# Nanobody substitutions against a PPPDE domain-containing protein

The target was a PPPDE domain-containing protein from Herpotrichiellaceae.

Target sequence: MAMMTVYEVQYTRLPAFHAAIYIQRDEAGGLLYHAVGSGVAGFQYEACATKRPQKTRSFYRMWPKGRVAVQDLPRVDLICQEVPVPRVQMVSGVHIQRDCRHWVYEALKDLRAAGVLQEISQKQ

Starting nanobody, numbered sequentially along the chain: EVQLVESGGGQVETGGSLRLSCQASGSLSVLYFVAWFRQRPGKEREFVATISIRSGTTTYGSSVKGRFTISRDNAKSTVYLQMNSLKPEDTAVYYCYAFARGFDSWGQGTQVTVSS

Structure prediction before any mutation:
């Protein structure tokens, strides 16, 4: 079963970083999964093809988060589609702002729970 | 935890139709989506169709779009795959898959065989 590495990737987007899930498919690049937009305009989920993140001018850094089997790629998209996109939330009368990094954390958690995202050595 | 039982597979001639059923052991409302996958002989498992329980949105794999229809009956806790204009290339084991936060489930699979 062919396996692909899954990364969290960050790009510079002042005043903060934009975060996404990246799956390397081949030498030219792979697939990117992220929540795009802003708190004012709203966020939307997007999955798209991309060149290797290191080839992007705004690339900041990336880390491996696990591996996924090629046959499971459709489940990555299906599961990520159901992760709530960031929005302003009221919690006990306080506005809490979530962003794309929270989305990435929740998406990776759901992918692990489904057994789609398989562990790699934490010392790698 | 939700268990899934597929039924409705069998043998059919080219151009024929079959309806697969996937019955869930509990209410569909606890699920985020239900999908059908298939594994053709000698091939990797591939996506066929999905229905979001939360939004009702359906999506299809390119090889089946226009021929297959996914639907649900909430009262029966069942998701269907209506397969029309079947081709020999549709011969596969069809699997139902359900996802919710905190768990997922696969059915046992049902064989569909399309003869020339």
């Amino acid at each position: 079963m062919a396996m692909m590495t899954v990364y969290e990737v960050q790009y510079t987007r002042l005043p903060a970083f934009h975060a996404a899930i990246y799956i390397q498919r081949d030498e030219a690049g792979g697939l990117l999964y992220h929540a795009v937009g802003s708190g004012v305009a709203g966020f939307q989920y997007e999955a798209c093809a991309t060149k290797r993140p290191q080839k992007t001018r705004s690339f900041y850094r990336m880390w491996p988060k696990g591996r996924v089997a090629v046959q499971d790629l459709p489940r990555v998209d299906l599961i990520c589609q159901e992760v709530p996109v960031p929005r302003v939330q009221m919690v006990s009368g306080v506005h809490i702002q979530r962003d794309c990094r929270h989305w990435v954390y929740e998406a990776l958690k759901d992918l692990r729970a489904a057994g789609v995202l398989q562990e790699i050595s934490q010392k790698q | 935890e939700v268990q899934l039982v597929e039924s409705g597979g069998g043998q059919v001639e080219t151009g024929g139709s079959l309806r697969l059923s996937c019955q869930a052991s509990g209410s569909l409302s606890v699920l985020y989506f239900v999908a059908w996958f298939r594994q053709r002989p000698g091939k990797e498992r591939e996506f066929v169709a999905t229905i979001s329980i939360r939004s009702g949105t359906t999506t299809y794999g390119s090889s089946v779009k226009g021929r297959f229809t996914i639907s649900r009956d909430n009262a029966k806790s069942t998701v269907y795959l209506q397969m029309n204009s079947l081709k020999p290339e549709d011969t596969a084991v069809y699997y139902c898959y359900a996802f919710a936060r905190g768990f997922d489930s696969w059915g046992q699979g049902t064989q569909v065989t399309v003869s020339s």

Nothing was tested at the bench, so every structure and effect on binding below is a model's prediction.

## 1. R54W

With R54W, the predicted interface was less stable than that of the starting design, which served as the reference. In the binder's CDR2, R54 had formed a salt bridge with target E82 and a hydrogen bond to its backbone. Tryptophan is bulky and uncharged, which may explain why the candidate could not be placed reliably.

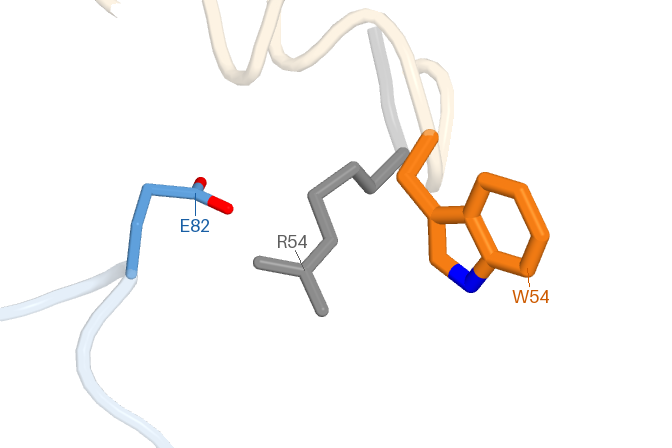
R54W near target E82, overlaid on the reference pose, with the old side chain gray, the new one orange and target residues blue. Here and below, any dashes link polar atoms that lie close in one sampled model; the description keeps to bonds found in a majority of the models.

## 2. F33L and F99Y

The computed outcome of F33L with F99Y was a loss of binding. Binder F33, in CDR1, had rested against target L78, I79 and E82, while F99, in CDR3, had met target I79, D110 and A114. One substitution removed a ring and the other added a hydroxyl, but this candidate's uncertain pose could not separate their effects.

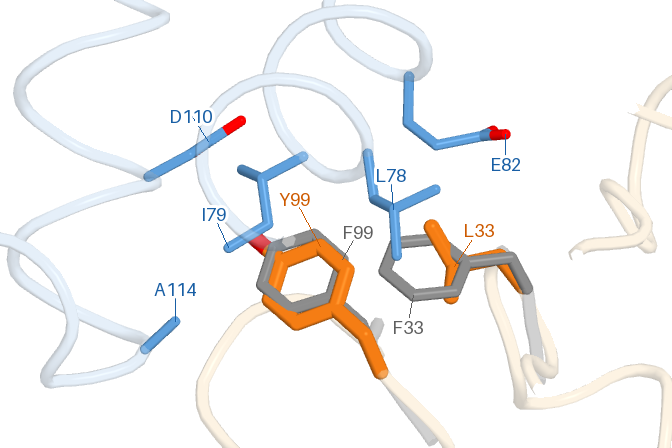
F33L and F99Y with target L78, I79, E82, D110 and A114.

## 3. A35G

A35G was predicted to be neutral for binding, and the reference was kept. This CDR1 alanine had only grazed target L78, and glycine made no lasting contact, so the deleted methyl group probably contributed little.

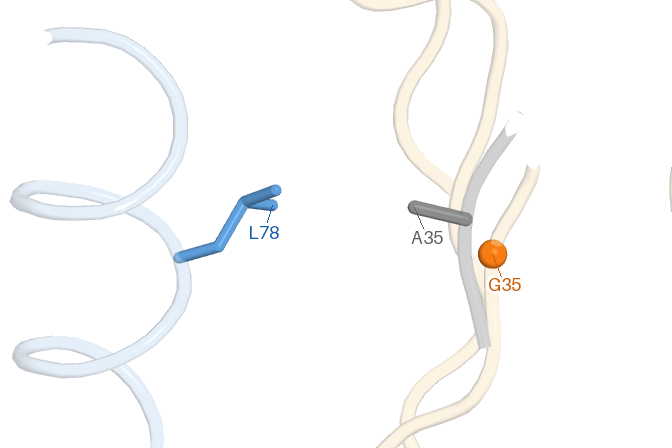
A35G beside target L78.

## 4. Y97L

The modelled interface was less stable after Y97L. Binder Y97, in CDR3, had both lain against target R75 and hydrogen-bonded to it. Leucine offers neither a flat ring nor a hydroxyl to an arginine, a possible reason that no dependable pose emerged.

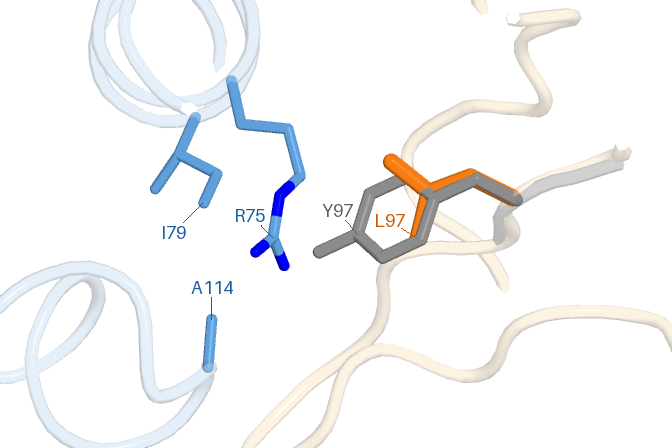
Y97L overlaid on the reference pose, with target R75, I79 and A114.

## 5. Y97T

Y97T produced a predicted loss of binding and an unresolved pose. Threonine retains a hydroxyl but holds it much closer to the backbone, probably too far from target R75 to replace the tyrosine's hydrogen bond.

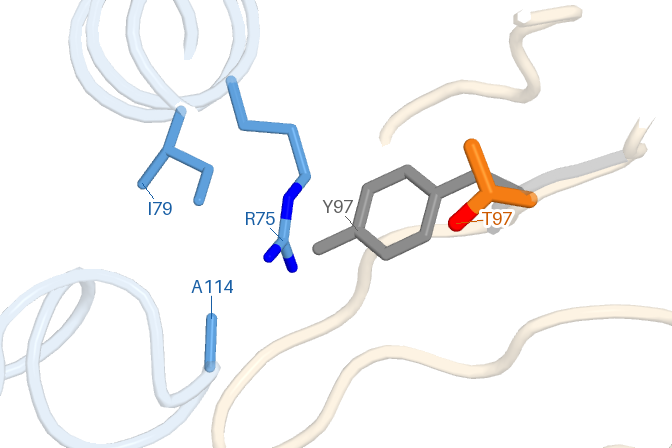
Y97T overlaid on the reference pose, with target R75, I79 and A114.

## 6. Y32F and F99V

Together, Y32F and F99V were likely detrimental to binding, according to the model. Binder Y32, in CDR1, had touched target E82 and now lost its hydroxyl, while valine replaced the ring that had reached target I79, D110 and A114. The pose was uncertain, and neither substitution could be blamed alone.

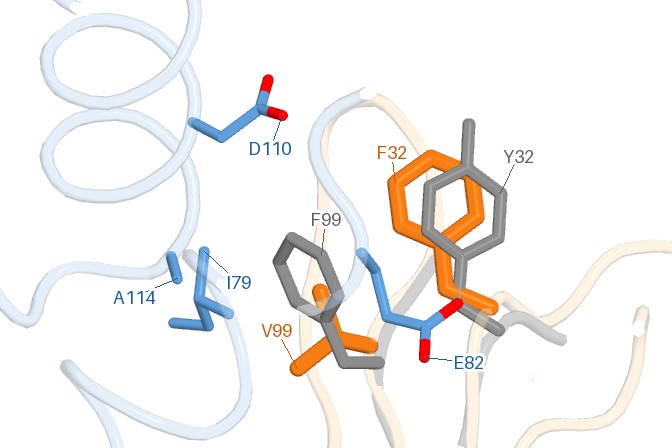
Y32F and F99V with target I79, E82, D110 and A114.

## 7. T50L

T50L left the predicted interface less stable. Binder T50, in CDR2, had sat against target L78. Another leucine might seem a natural partner, but the candidate found no reliable pose, perhaps because the larger side chain did not fit.

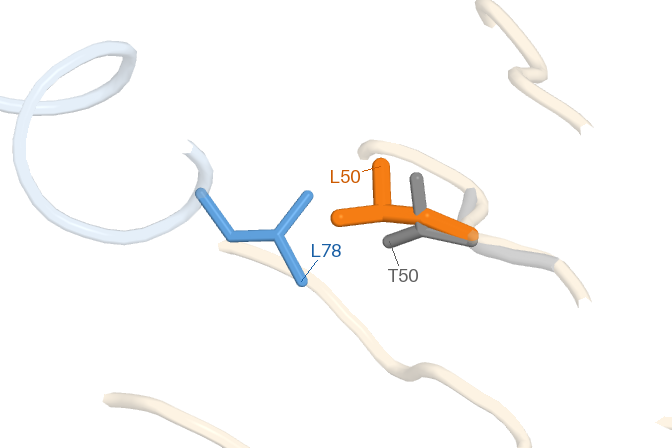
T50L overlaid on the reference pose beside target L78.

## 8. R101M

The expected result of R101M was weaker binding. From CDR3, binder R101 had formed salt bridges with target E106 and D110. Methionine is also long and flexible but has no charge, so the unsettled pose suggested that this acidic patch needed a positive partner.

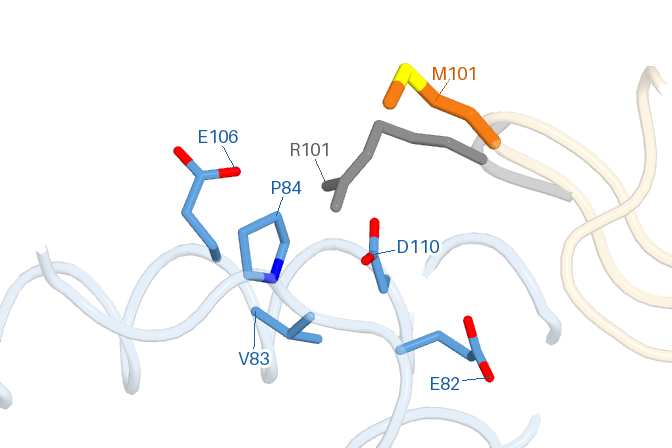
R101M overlaid on the reference pose, with target E82, V83, P84, E106 and D110.

## 9. F99L

F99L was predicted to harm binding. Leucine kept the position hydrophobic, yet the candidate had no trustworthy placement. The surface around target I79, D110 and A114 may have needed the reach or flatness of an aromatic ring.

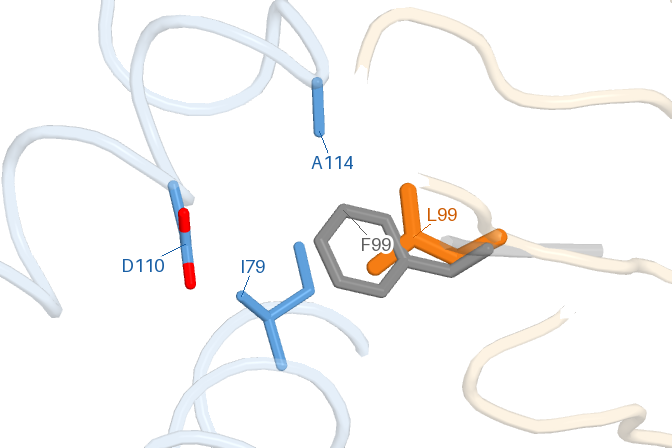
F99L with target I79, D110 and A114.

## 10. F33W

After F33W, the computed interface was less stable and the pose doubtful. Tryptophan preserved aromatic character, but its larger ring system may have crowded the space that phenylalanine filled against target L78, I79 and E82.

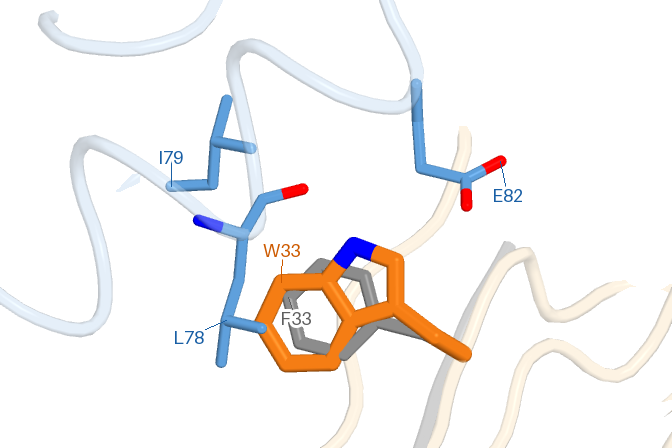
F33W overlaid on the reference pose, with target L78, I79 and E82.

## 11. R54G

R54G led to a modelled loss of binding, with no settled pose. Glycine removed the side chain that had paired with target E82. Since a bulky and a minimal replacement had both fared worse, the arginine's polar contacts probably mattered to the starting design.

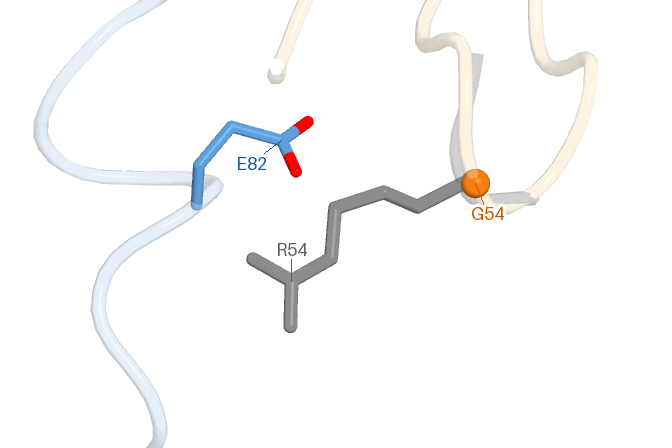
R54G near target E82.

## 12. F99Y

By prediction, F99Y alone was highly beneficial for binding, and this candidate became the reference. Binder Y99 kept the contact with target I79 but gave up those with D110 and A114. A hydroxyl could suit this partly polar surface, but no new hydrogen bond appeared, and the contacts did not explain so large a gain. In hindsight, the result implicated F33L in candidate 2's loss.

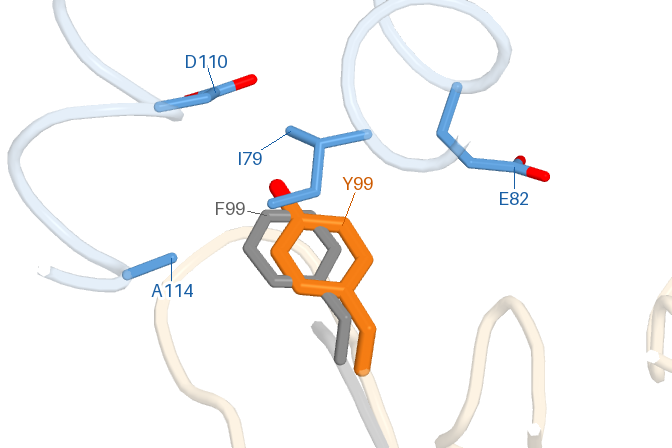
F99Y with target I79, E82, D110 and A114.

## 13. F33Y and D104H

With F33Y and D104H, the predicted interface was far less stable than the new reference's. The first added a hydroxyl beside hydrophobic target L78 and I79. The second replaced a CDR3 aspartate that had formed a salt bridge with target R75 and touched A114. Either or both could have unsettled the pose.

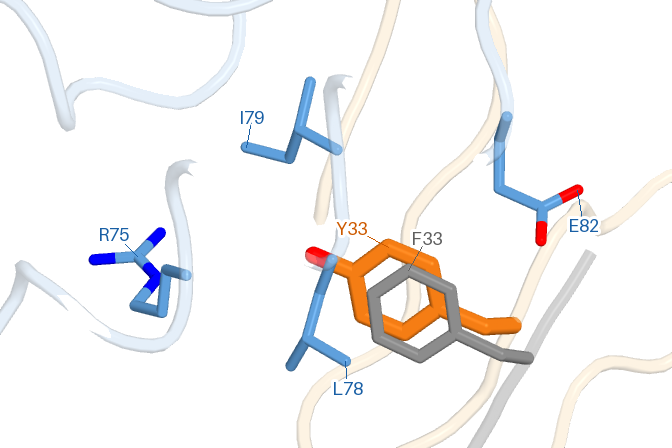
F33Y with target R75, L78, I79 and E82.

## 14. D104N

The computed outcome of D104N was a gain in binding, and it was carried forward with F99Y. Binder N104 hydrogen-bonded to target R75 in place of the salt bridge and still touched A114. The negative charge was evidently dispensable, and a neutral amide of similar size may have cost less to bury partly beside alanine.

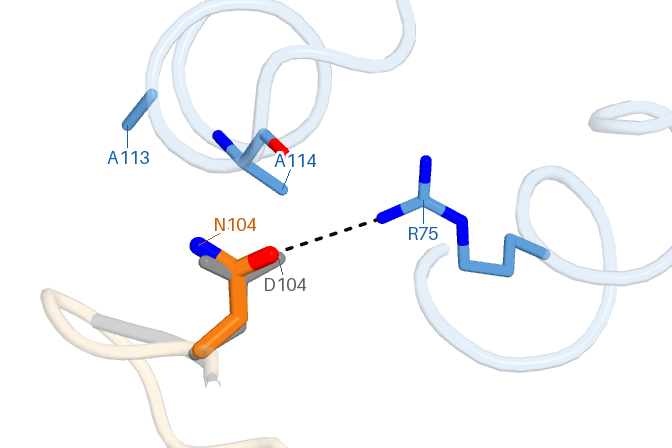
D104N with target R75, A113 and A114.

## 15. F33V

F33V was predicted to be highly detrimental, leaving the pose undetermined. Short, branched valine probably could not cover target L78, I79 and E82 as the ring had. With tryptophan also faring worse, the position seemed sensitive to size and shape.

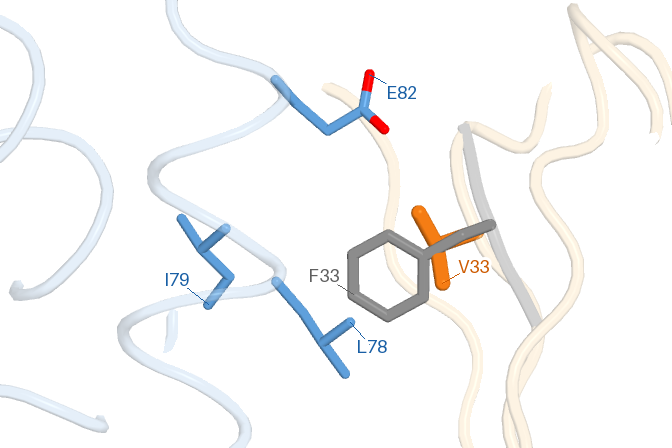
F33V overlaid on the reference pose, with target L78, I79 and E82.

## 16. Y32A and A100R

The modelled interface was more stable after Y32A and A100R, and both joined the reference. Binder A32 still touched target E82, while position 100, in CDR3, made no persistent target contact as either alanine or arginine.

The contact changes lay elsewhere. Binder R101 gained contacts with target E82 and P84 and lost its close packing against D110, though their salt bridge remained. Binder F33 lost contact with target I79, and R54 lost its salt bridge to E82. The loops may have resettled, but neither substitution could be credited separately.

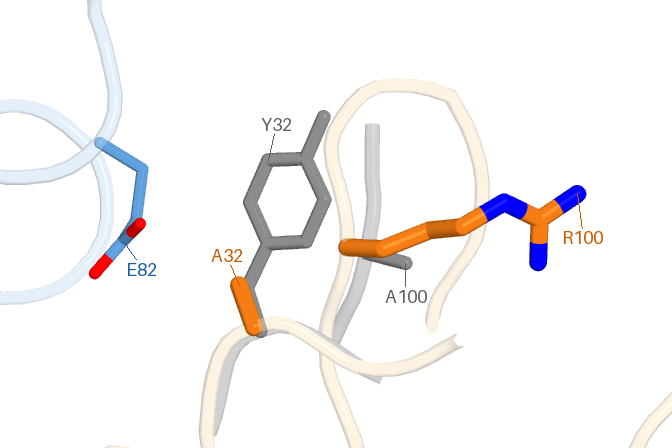
Y32A and A100R with target E82.

## 17. Y97A

Y97A brought a large predicted loss of binding and no reliable placement. Alanine removed both the ring and the hydroxyl that had engaged target R75. Together with the leucine and threonine results, this suggested that the site needed tyrosine's combination of reach, flat surface and hydrogen bonding.

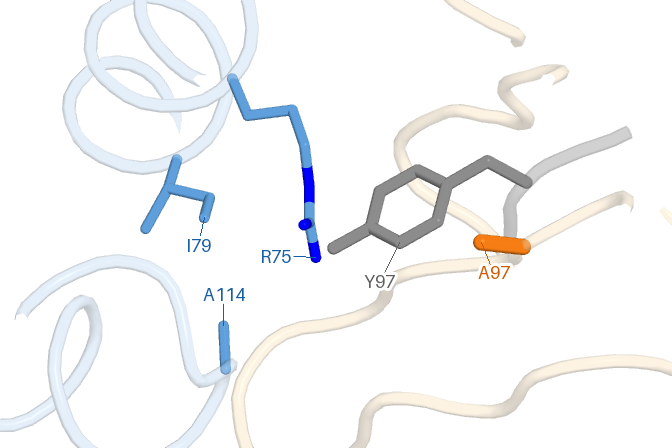
Y97A with target R75, I79 and A114.

## 18. V30T

V30T was expected to be neutral for binding and was not carried forward. Neither valine nor the similarly shaped threonine held a contact with the target from this CDR1 position, so the added polarity probably had little to act on.

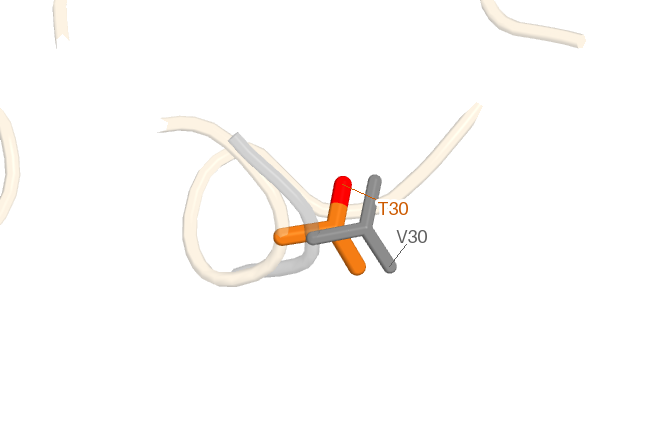
V30T, with no target residue close enough to be drawn.

## 19. Y99S

Y99S made the predicted interface far less stable, with an uncertain pose. In the reference, binder Y99 by then lay against target I79 and E82. Serine kept a hydroxyl but lost the ring, supporting the inference from leucine that this position needed an aromatic side chain.

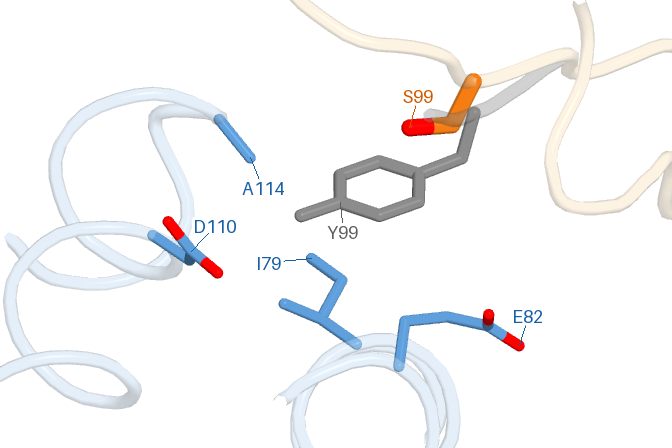
Y99S overlaid on the reference pose, with target I79, E82, D110 and A114.

## The best design and what the target favors

Candidate 16 was the best overall, carrying Y32A, F99Y, A100R and D104N. It was predicted to bind far better than the starting design, and its interface was modelled with confidence.

Final sequence: EVQLVESGGGQVETGGSLRLSCQASGSLSVLAFVAWFRQRPGKEREFVATISIRSGTTTYGSSVKGRFTISRDNAKSTVYLQMNSLKPEDTAVYYCYAYRRGFNSWGQGTQVTVSS

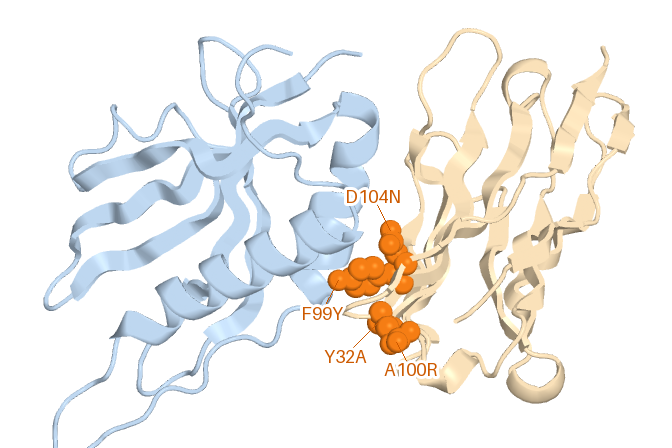
The final complex, with the target pale blue, the binder pale orange and side chains that differ from the start as orange spheres.

The predictions favored surrounding target R75 with aromatic and hydrogen-bonding groups: tyrosine at binder position 97 and asparagine in preference to aspartate at 104. Framework F37 and W106 also lay against R75, while binder F47 met target P74 and binder R45 paired with target D72, though these framework residues were never varied.

Along the helical surface formed by target L78, I79 and E82, the model preferred phenylalanine at binder position 33, tyrosine at 99 and threonine over leucine at 50. At target E106 and D110, it favored the positive charge of binder R101. Binder R54 mattered in the starting design but was no longer a steady contact in the final one, and alanine at 32 with arginine at 100 was supported only as a pair.

The predictions argued against removing the rings at binder positions 33, 97 or 99, adding bulk at 33 or 50, and neutralizing 101.